The target is a pentapeptide repeat family protein from Cyanobacteriota.

Target sequence: MNTKEILSRYAAGQRDFRNMNMMAVNFRSMNLVGINLSGANLSKANLTKTNLSHANLTGAILTGATLTEANLTRTNLTDANLSGTNLNEANLRQTYLKGAILPDGIDRTMLSNRPKVPQV

Starting nanobody (VHH), numbered sequentially along the chain: QVQLQESGGGLVQAGGSLRLSCAASGRISNIIDMGWYRQAPGKERELVATILSDGSTVYADSVRGRFTIARDNAKNTVYLQMNSLNPEDTAVYYCNALIEDKVTGEDYDYWGQGTQVTVSS

Structure prediction before any mutation:
Amino acid sequence: MNTKEILSRYAAGQRDFRNMNMMAVNFRSMNLVGINLSGANLSKANLTKTNLSHANLTGAILTGATLTEANLTRTNLTDANLSGTNLNEANLRQTYLKGAILPDGIDRTMLSNRPKVPQV
Amino acid sequence: QVQLQESGGGLVQAGGSLRLSCAASGRISNIIDMGWYRQAPGKERELVATILSDGSTVYADSVRGRFTIARDNAKNTVYLQMNSLNPEDTAVYYCNALIEDKVTGEDYDYWGQGTQVTVSS
């Protein structure tokens, strides 16, 4: 399935794209809020400035993908492979990273950004 | 400090409709997202619907097409219109907001007290 078909299905309301081969897909600056990409192959994808808030990327292969300035707020990256990704300036608010393989030079604690309990 | 106040829950027959509202009050800076989660007995809390600051919406698969989330920015209030309700929608519904405090730069995750929705067959 090519990029144009994926975007057309998303615009039509489809959210389930699990286990699809989307290697090198160009989603730069696209709004993909809530998309289910669990188990998808996104190797070398361009996800620059992509809005992936609330997306499910559980077990996704993101090896070598560009996530520069991507919005990953509340994104599930459990068991995802992020080897070789560029996460510069990505928004990682409440991102779930249990079991994920992280890019070199990134410590799991550097990516743990959780809202604090409200203060009275 | 932010408080979230839900209203609109109750008992309804299957096929019916309810509208939930949640008003945020207090020191409200930058709302990143605001919406609804639900928890049925014996189940984990799950996302129902949320609306982001740019107006984008997210729905759980089980409610898409039946529920509609909307926001009134002037009132810092979100609404959840729930149509075609079935007994599996029975749960406590919690308002949730992720809010950035622009003074400290820190994010806070606020929760309401919950409102019961019961759908009878």
């Amino acid at each position: 399935m090519n990029t144009k078909e994926i975007l057309s299905r998303y615009a039509a309301g489809q959210r389930d794209f699990r286990n699809m081969n989307m290697m090198a897909v160009n989603f730069r600056s696209m709004n993909l809020v809530g998309i289910n990409l669990s188990g998808a192959n996104l190797s070398k994808a361009n996800l620059t400035k992509t809005n992936l808030s609330h997306a499910n990327l559980t077990g996704a292969i993101l090896t070598g993908a560009t996530l520069t300035e991507a919005n990953l707020t509340r994104t599930n990256l459990t068991d995802a492979n992020l080897s070789g990704t560029n996460l510069n300036e990505a928004n990682l608010r409440q991102t779930y990273l249990k079991g994920a393989i992280l890019p070199d030079g990134i410590d799991r604690t550097m990516l743990s950004n959780r809202p604090k309990v409200p203060q009275v | 400090q932010v408080q979230l106040q839900e209203s609109g829950g109750g008992l309804v027959q299957a096929g019916g409709s309810l509208r939930l509202s949640c008003a945020a009050s207090g020191r409200i800076s930058n709302i990143i997202d605001m919406g609804w989660y639900r928890q049925a007995p014996g189940k984990e809390r799950e996302l129902v619907a949320t609306i982001l600051s740019d107006g984008s919406t997210v729905y759980a698969d089980s409610v898409r097409g039946r529920f509609t989330i909307a926001r009134d920015n002037a009132k810092n209030t979100v609404y959840l219109q729930m149509n075609s309700l079935n007994p599996e929608d029975t749960a406590v519904y919690y308002c949730n907001a992720l809010i950035e405090d622009k003074v400290t730069g820190e994010d806070y995750d606020y929760w309401g007290q919950g409102t019961q929705v019961t759908v009878s067959s």

All structures and binding effects here are computed predictions, and it would take experiments to confirm them.

## Step 1: Asp107Asn

With Asp107Asn, the binder is predicted to bind the target less avidly. In the starting design, Asp107 in the binder's CDR3 loop lies against the target's Arg93 and forms a salt bridge with it. Asparagine has nearly the same shape but no charge. It hydrogen bonds to the target's Gln94 instead and makes a backbone hydrogen bond with Lys116, while the binder's Gly105 picks up a backbone hydrogen bond to Arg93.

The binder's Ile32 and Glu100 also lose hold of Arg93, and its Tyr37 loses a hydrogen bond to the target's Arg74. The new bonds apparently cannot pay for this looser grip on the arginines. The starting design remains the current lead.

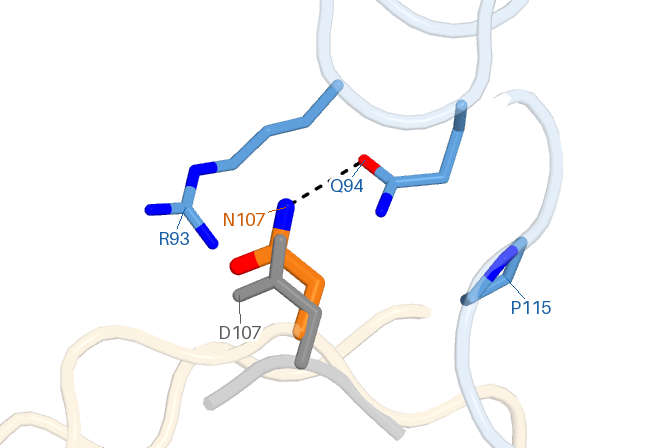
Asp107Asn beside the target's Arg93, Gln94 and Pro115, with the old side chain in gray, the new one in orange and target residues in blue. In every panel, a dashed line is a polar contact in that particular model; the description keeps to bonds found in a majority of the models.

## Step 2: Glu106Asp

Compared with the current lead, the binder carrying Glu106Asp shows essentially no change in predicted affinity. Glu106, in CDR3, forms a salt bridge with the target's Lys116. The shorter aspartate keeps that bridge and rests against the lysine. A long, flexible lysine can probably meet either acid, so the mutation offers no advantage and is not kept.

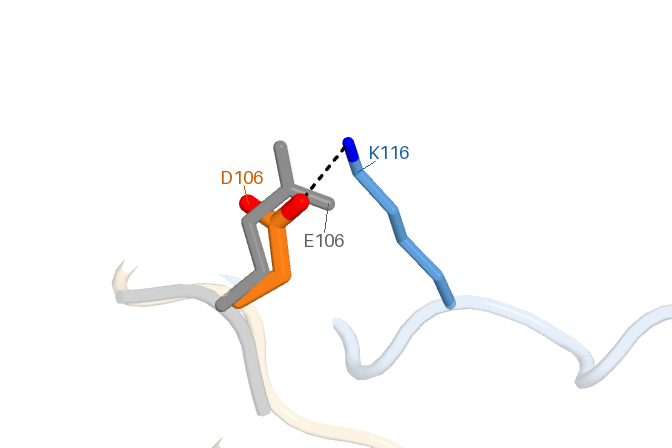
Glu106Asp next to the target's Lys116.

## Step 3: Ser56Asn

In terms of predicted binding, Ser56Asn leaves the binder about on par with the current lead. Ser56, in CDR2, hydrogen bonds to the target's Asn31 and touches Val33. Asparagine does both as well, suggesting that either small, neutral, polar side chain can fill the role. Serine stays.

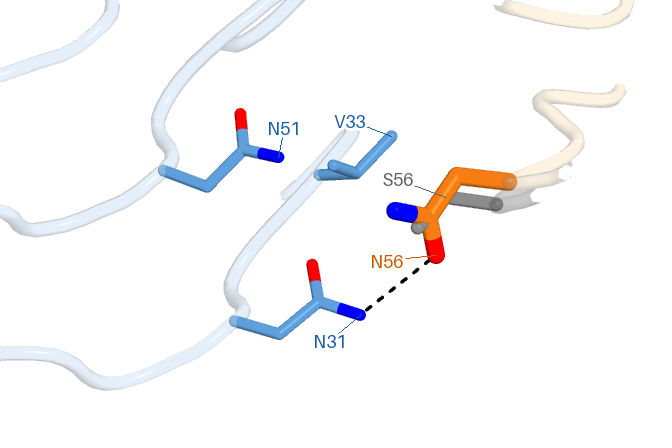
Ser56Asn with the target's Asn31, Val33 and Asn51.

## Step 4: Tyr108Gln

If the binder undergoes Tyr108Gln, its complex with the target is expected to form less readily. Tyr108, in CDR3, lies against the target's Lys116 and Pro118, and a broad aromatic ring is a natural partner for a proline ring and the hydrocarbon stem of a lysine. The glutamine variant cannot be placed on the target with confidence, so its contacts are unknown. Losing the ring's packing may matter in this arrangement of the loop. The mutation is dropped.

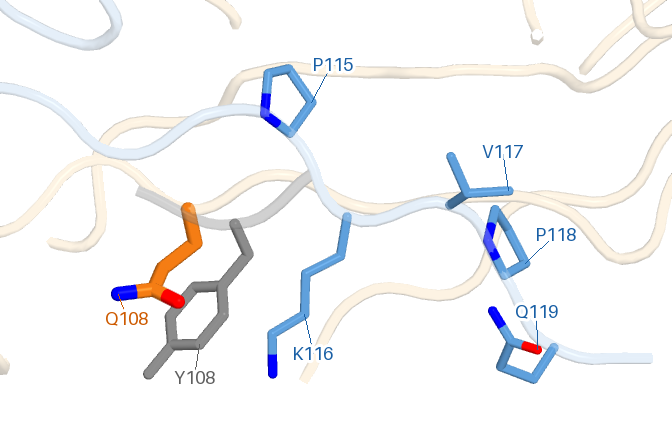
Tyr108Gln alongside the target's stretch from Pro115 to Gln119.

## Step 5: Leu52Phe

Upon Leu52Phe, the modelled complex forms far less readily. Leu52, in CDR2, makes a hydrophobic contact with the target's Val33. Phenylalanine is hydrophobic too, but larger and more rigid, and no reliable binding arrangement emerges for it. The ring may simply not fit where leucine does. Leucine is retained.

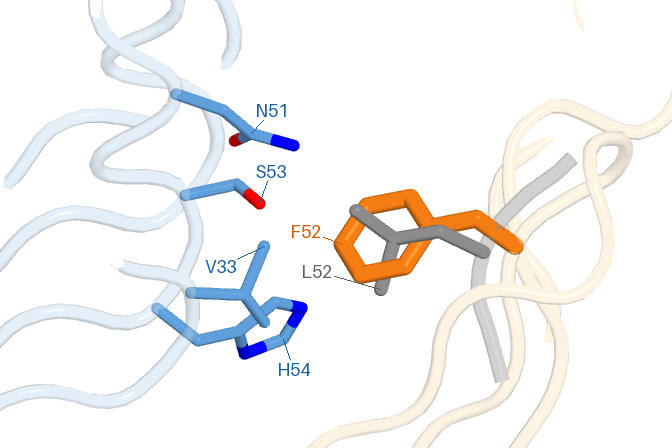
Leu52Phe near the target's Val33, Asn51, Ser53 and His54.

## Step 6: Asp107Tyr

Following Asp107Tyr, the binder is predicted to bind the target more strongly. The aspartate's salt bridge with the target's Arg93 disappears, but tyrosine still lies against that arginine and reaches the target's Asn91 with a hydrogen bond. The chemistry suits the site, since an aromatic ring can rest along an arginine while its hydroxyl finds a polar partner.

As in step 1, the binder's Gly105 gains a backbone hydrogen bond to Arg93, and Ile32 and Glu100 lose their contacts with it. Those shared shifts are therefore unlikely to explain the opposite outcomes. More probably it is the tyrosine's own contacts, perhaps helped by Tyr37 keeping its bond to the target's Arg74. This design becomes the current lead.

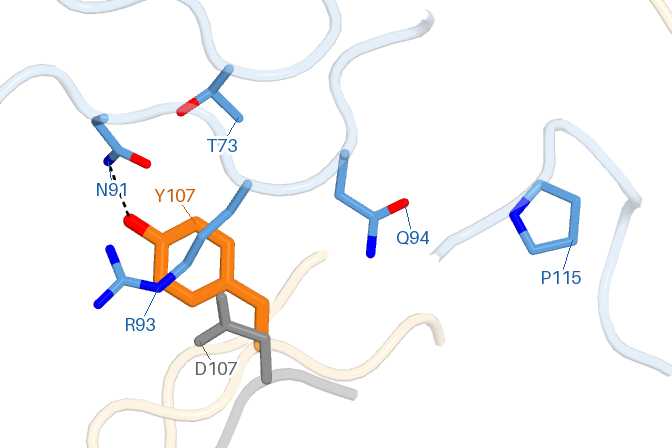
Asp107Tyr among the target's Thr73, Asn91, Arg93, Gln94 and Pro115.

## Step 7: Leu98Trp

With Leu98Trp, the binder is expected to bind the target far less avidly. In the current lead, Leu98 of CDR3 nestles against the target's Arg74 and Gln94. The tryptophan variant has no dependable predicted position on the target. Its large double ring plausibly crowds Arg74, which several other binder residues also engage. Leu98 stays.

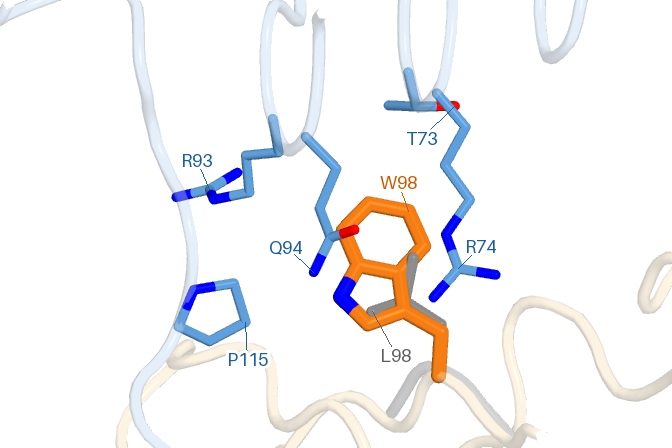
Leu98Trp with the target's Thr73, Arg74, Arg93, Gln94 and Pro115.

## Step 8: Asn96Tyr

Against the current lead, the binder carrying Asn96Tyr shows a large loss of predicted affinity. Asn96, at the base of CDR3, hydrogen bonds to the target's Arg74. Tyrosine can form hydrogen bonds too, but its hydroxyl sits much farther from the backbone, and how this variant would bind is unresolved. Together with step 7, this suggests there is little room for extra aromatic bulk around Arg74. The mutation is set aside.

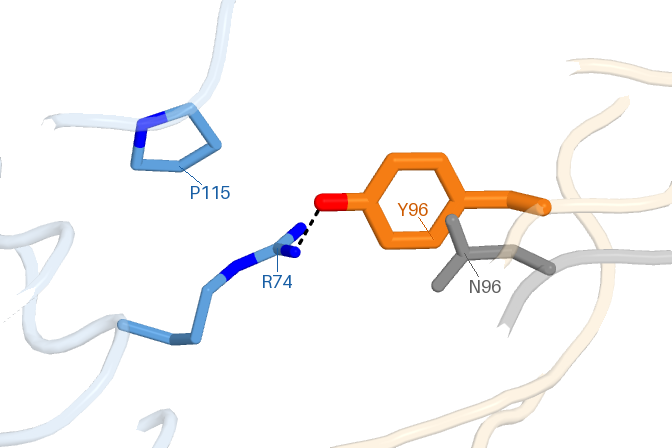
Asn96Tyr beside the target's Arg74 and Pro115.

## Step 9: Gly105Ser

As far as predicted binding goes, Gly105Ser makes the binder roughly the equal of the current lead. Gly105, in CDR3, hydrogen bonds to the target's Arg93 through its backbone, and serine preserves that bond without adding a contact of its own. A small side chain seems tolerated but brings nothing, so glycine remains.

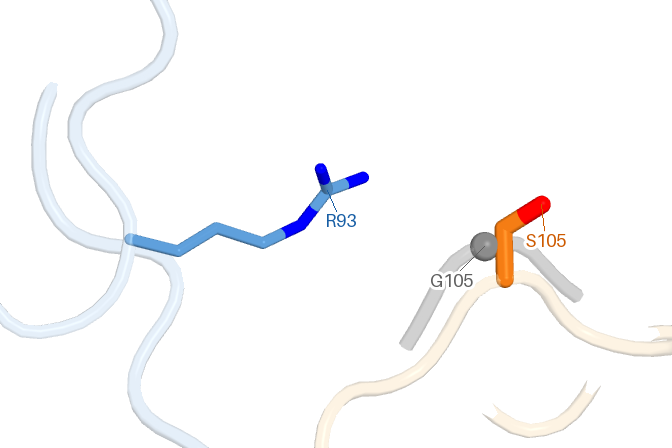
Gly105Ser next to the target's Arg93.

## Step 10: Asp33Gly

If the binder takes on Asp33Gly, the complex is predicted to form far less readily. Asp33, in CDR1, hydrogen bonds to the target's His54 and forms a salt bridge with Arg74 while lying against it. Glycine has no side chain to do any of this, and the variant settles into no trustworthy arrangement. The acid looks like an anchor for the interface, and the current lead keeps it.

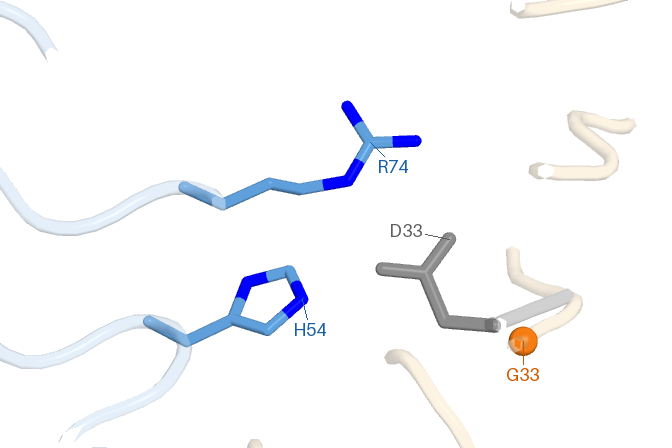
Asp33Gly, laid onto the earlier design's pose, with the target's His54 and Arg74.

## Step 11: Tyr107Arg

Upon Tyr107Arg, the modelled complex forms much less readily. The binder's Tyr107 hydrogen bonds to the target's Asn91 and rests against Arg93. Arginine removes the ring and would bring a positive charge up to a positively charged target residue. Repulsion is a reasonable guess, although the predicted placement is too uncertain to show it. Tyrosine is kept.

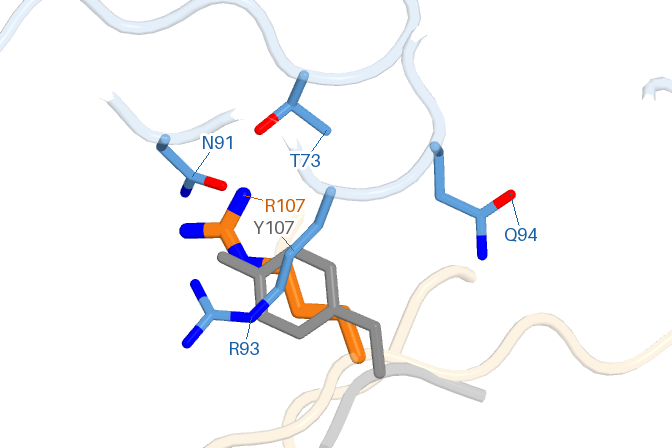
Tyr107Arg, laid onto the earlier design's pose, with the target's Thr73, Asn91, Arg93 and Gln94.

## Step 12: Asp33Glu

Following Asp33Glu, the binder is expected to bind the target more strongly. Glutamate keeps the aspartate's hydrogen bond to the target's His54 and its salt bridge and close contact with Arg74. Being one carbon longer, it now also presses against His54. Elsewhere, the binder's Tyr107 gains contact with the target's Thr73, while its Leu52 parts from Val33.

Read alongside step 10, this suggests that the site needs an acid and that extra reach gives a snugger fit. The design, now carrying Asp33Glu + Asp107Tyr, becomes the current lead.

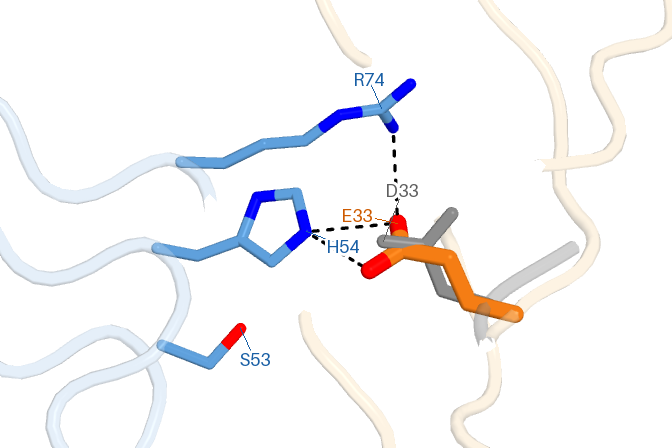
Asp33Glu beside the target's Ser53, His54 and Arg74.

## Step 13: Tyr107Leu

With Tyr107Leu, the binder is predicted to bind the target much less avidly. By now the binder's Tyr107 touches the target's Thr73, Arg93 and Gln94 and hydrogen bonds to Asn91 and Arg93. Leucine offers hydrophobic surface without a flat ring or a hydroxyl, and it yields no convincing complex. Since aspartate, asparagine, arginine and leucine all compare poorly with tyrosine, the site appears to reward the combination of ring and polar tip. Tyr107 stays.

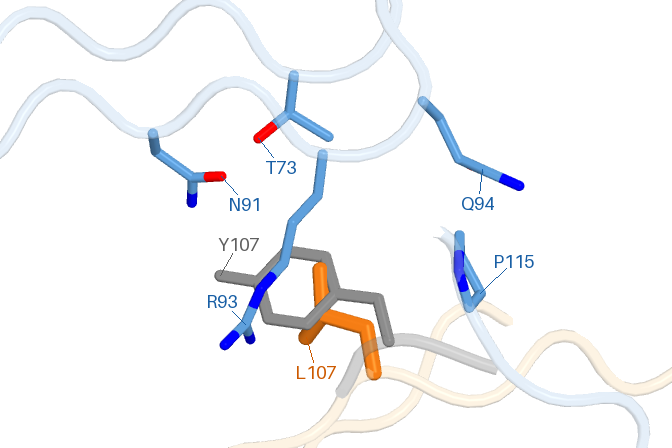
Tyr107Leu among the target's Thr73, Asn91, Arg93, Gln94 and Pro115.

## Step 14: Tyr108Asp

Relative to the current lead, the binder carrying Tyr108Asp shows a gain in predicted affinity. The setting has changed since step 4: the binder's Tyr108 no longer makes steady contact with the target, so there is no lasting ring contact to lose. Aspartate makes no steady contact either. In the binder's framework, Glu44 comes to touch the target's Pro118 while Trp111 leaves it.

These contacts do not really explain the gain. An extra negative charge might suit a target surface rich in basic residues, but that is conjecture. The mutation joins the current lead.

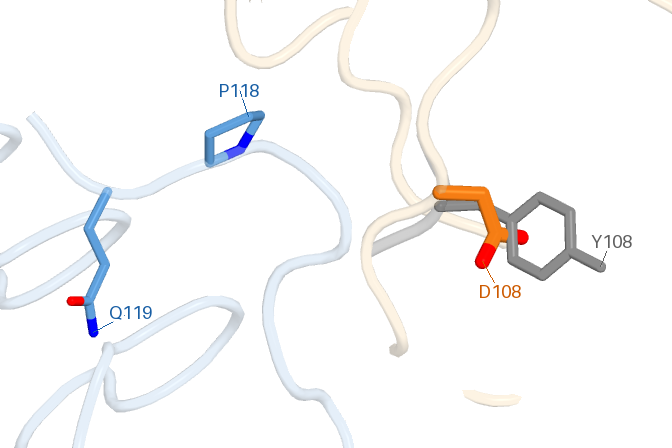
Tyr108Asp with the target's Pro118 and Gln119.

## Step 15: Gly105Trp

In terms of predicted binding, Gly105Trp makes the binder inferior to the current lead. Like glycine and serine, tryptophan keeps the backbone hydrogen bond to the target's Arg93, and the binder's Asn96 recovers a hydrogen bond to Arg74 that had lapsed. However, the framework's Tyr37 and Trp111 lose contact with the target's Val117, and Glu44 with Pro118. The bulky side chain may shift how the binder sits, at a cost well away from the mutation. Glycine is retained.

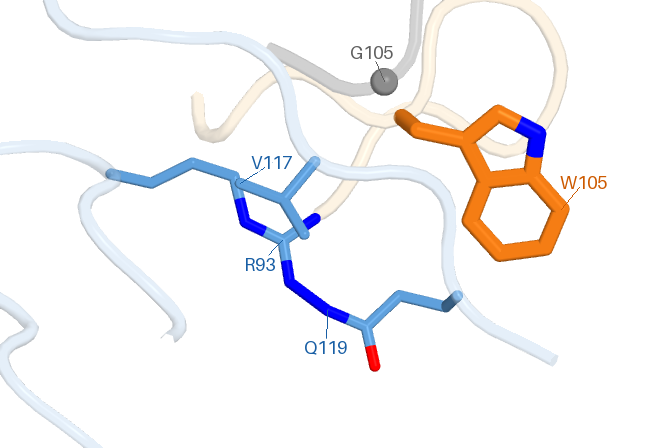
Gly105Trp with the target's Arg93, Val117 and Gln119.

## Step 16: Ser56Arg

If the binder undergoes Ser56Arg, the complex is expected to form less readily. Arginine touches the target's Asn31 but loses serine's hydrogen bond to it, along with the contact to Val33. The binder's Val58 also slips off Val33, though Leu52 returns to it. Serine and asparagine both make the Asn31 bond, so a long, charged side chain probably overshoots a site suited to short polar ones. The mutation is not kept.

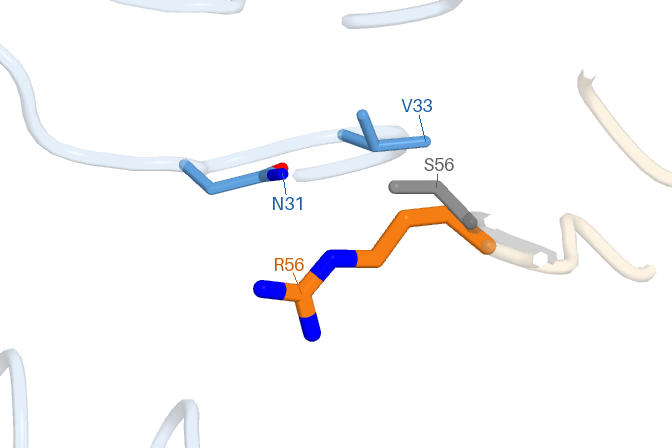
Ser56Arg beside the target's Asn31 and Val33.

## What this target wants

The best design overall carries Asp33Glu + Asp107Tyr + Tyr108Asp. It is predicted to bind far better than the starting nanobody, with a confidently modelled interface.

Final sequence: QVQLQESGGGLVQAGGSLRLSCAASGRISNIIEMGWYRQAPGKERELVATILSDGSTVYADSVRGRFTIARDNAKNTVYLQMNSLNPEDTAVYYCNALIEDKVTGEYDDYWGQGTQVTVSS

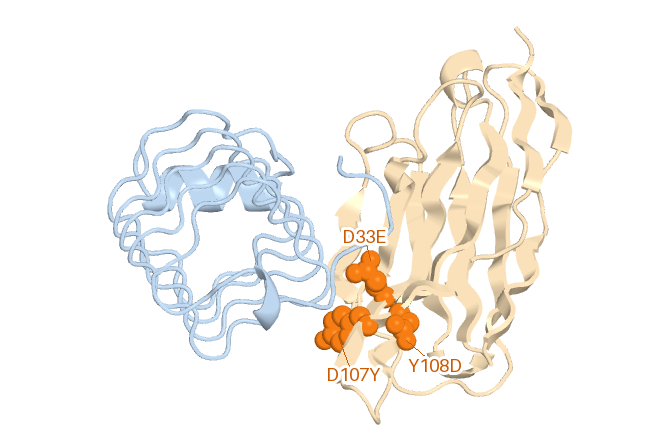
The whole final complex, with the target in pale blue, the binder in pale orange and the side chains that differ from the start as orange spheres.

The predictions favor a binder built around the target's Arg74 and Arg93. At binder position 33 they favor an acid, preferably glutamate, linking Arg74 and His54, with the binder's Tyr37, Leu98 and Asp109 also engaging Arg74. At position 107 they favor tyrosine, which lies against Arg93 and Thr73 and hydrogen bonds to Asn91. The binder's Gly105 backbone and Glu100, whose salt bridge is back in the final design, add to the hold on Arg93.

Around that core, the predictions favor a small polar residue at binder position 56, facing the target's Asn31, and glycine or serine at 105. Framework contact with the target's Val117 and Pro118 appears worth preserving. Either acid serves at binder position 106 in the starting design, and aspartate helps at 108 in a design where the tyrosine has already left the target.

The predictions argue against larger aromatic replacements at binder positions 52, 96, 98 and 105, against arginine at 56 or 107, and against giving up the acid at 33 or the tyrosine at 107.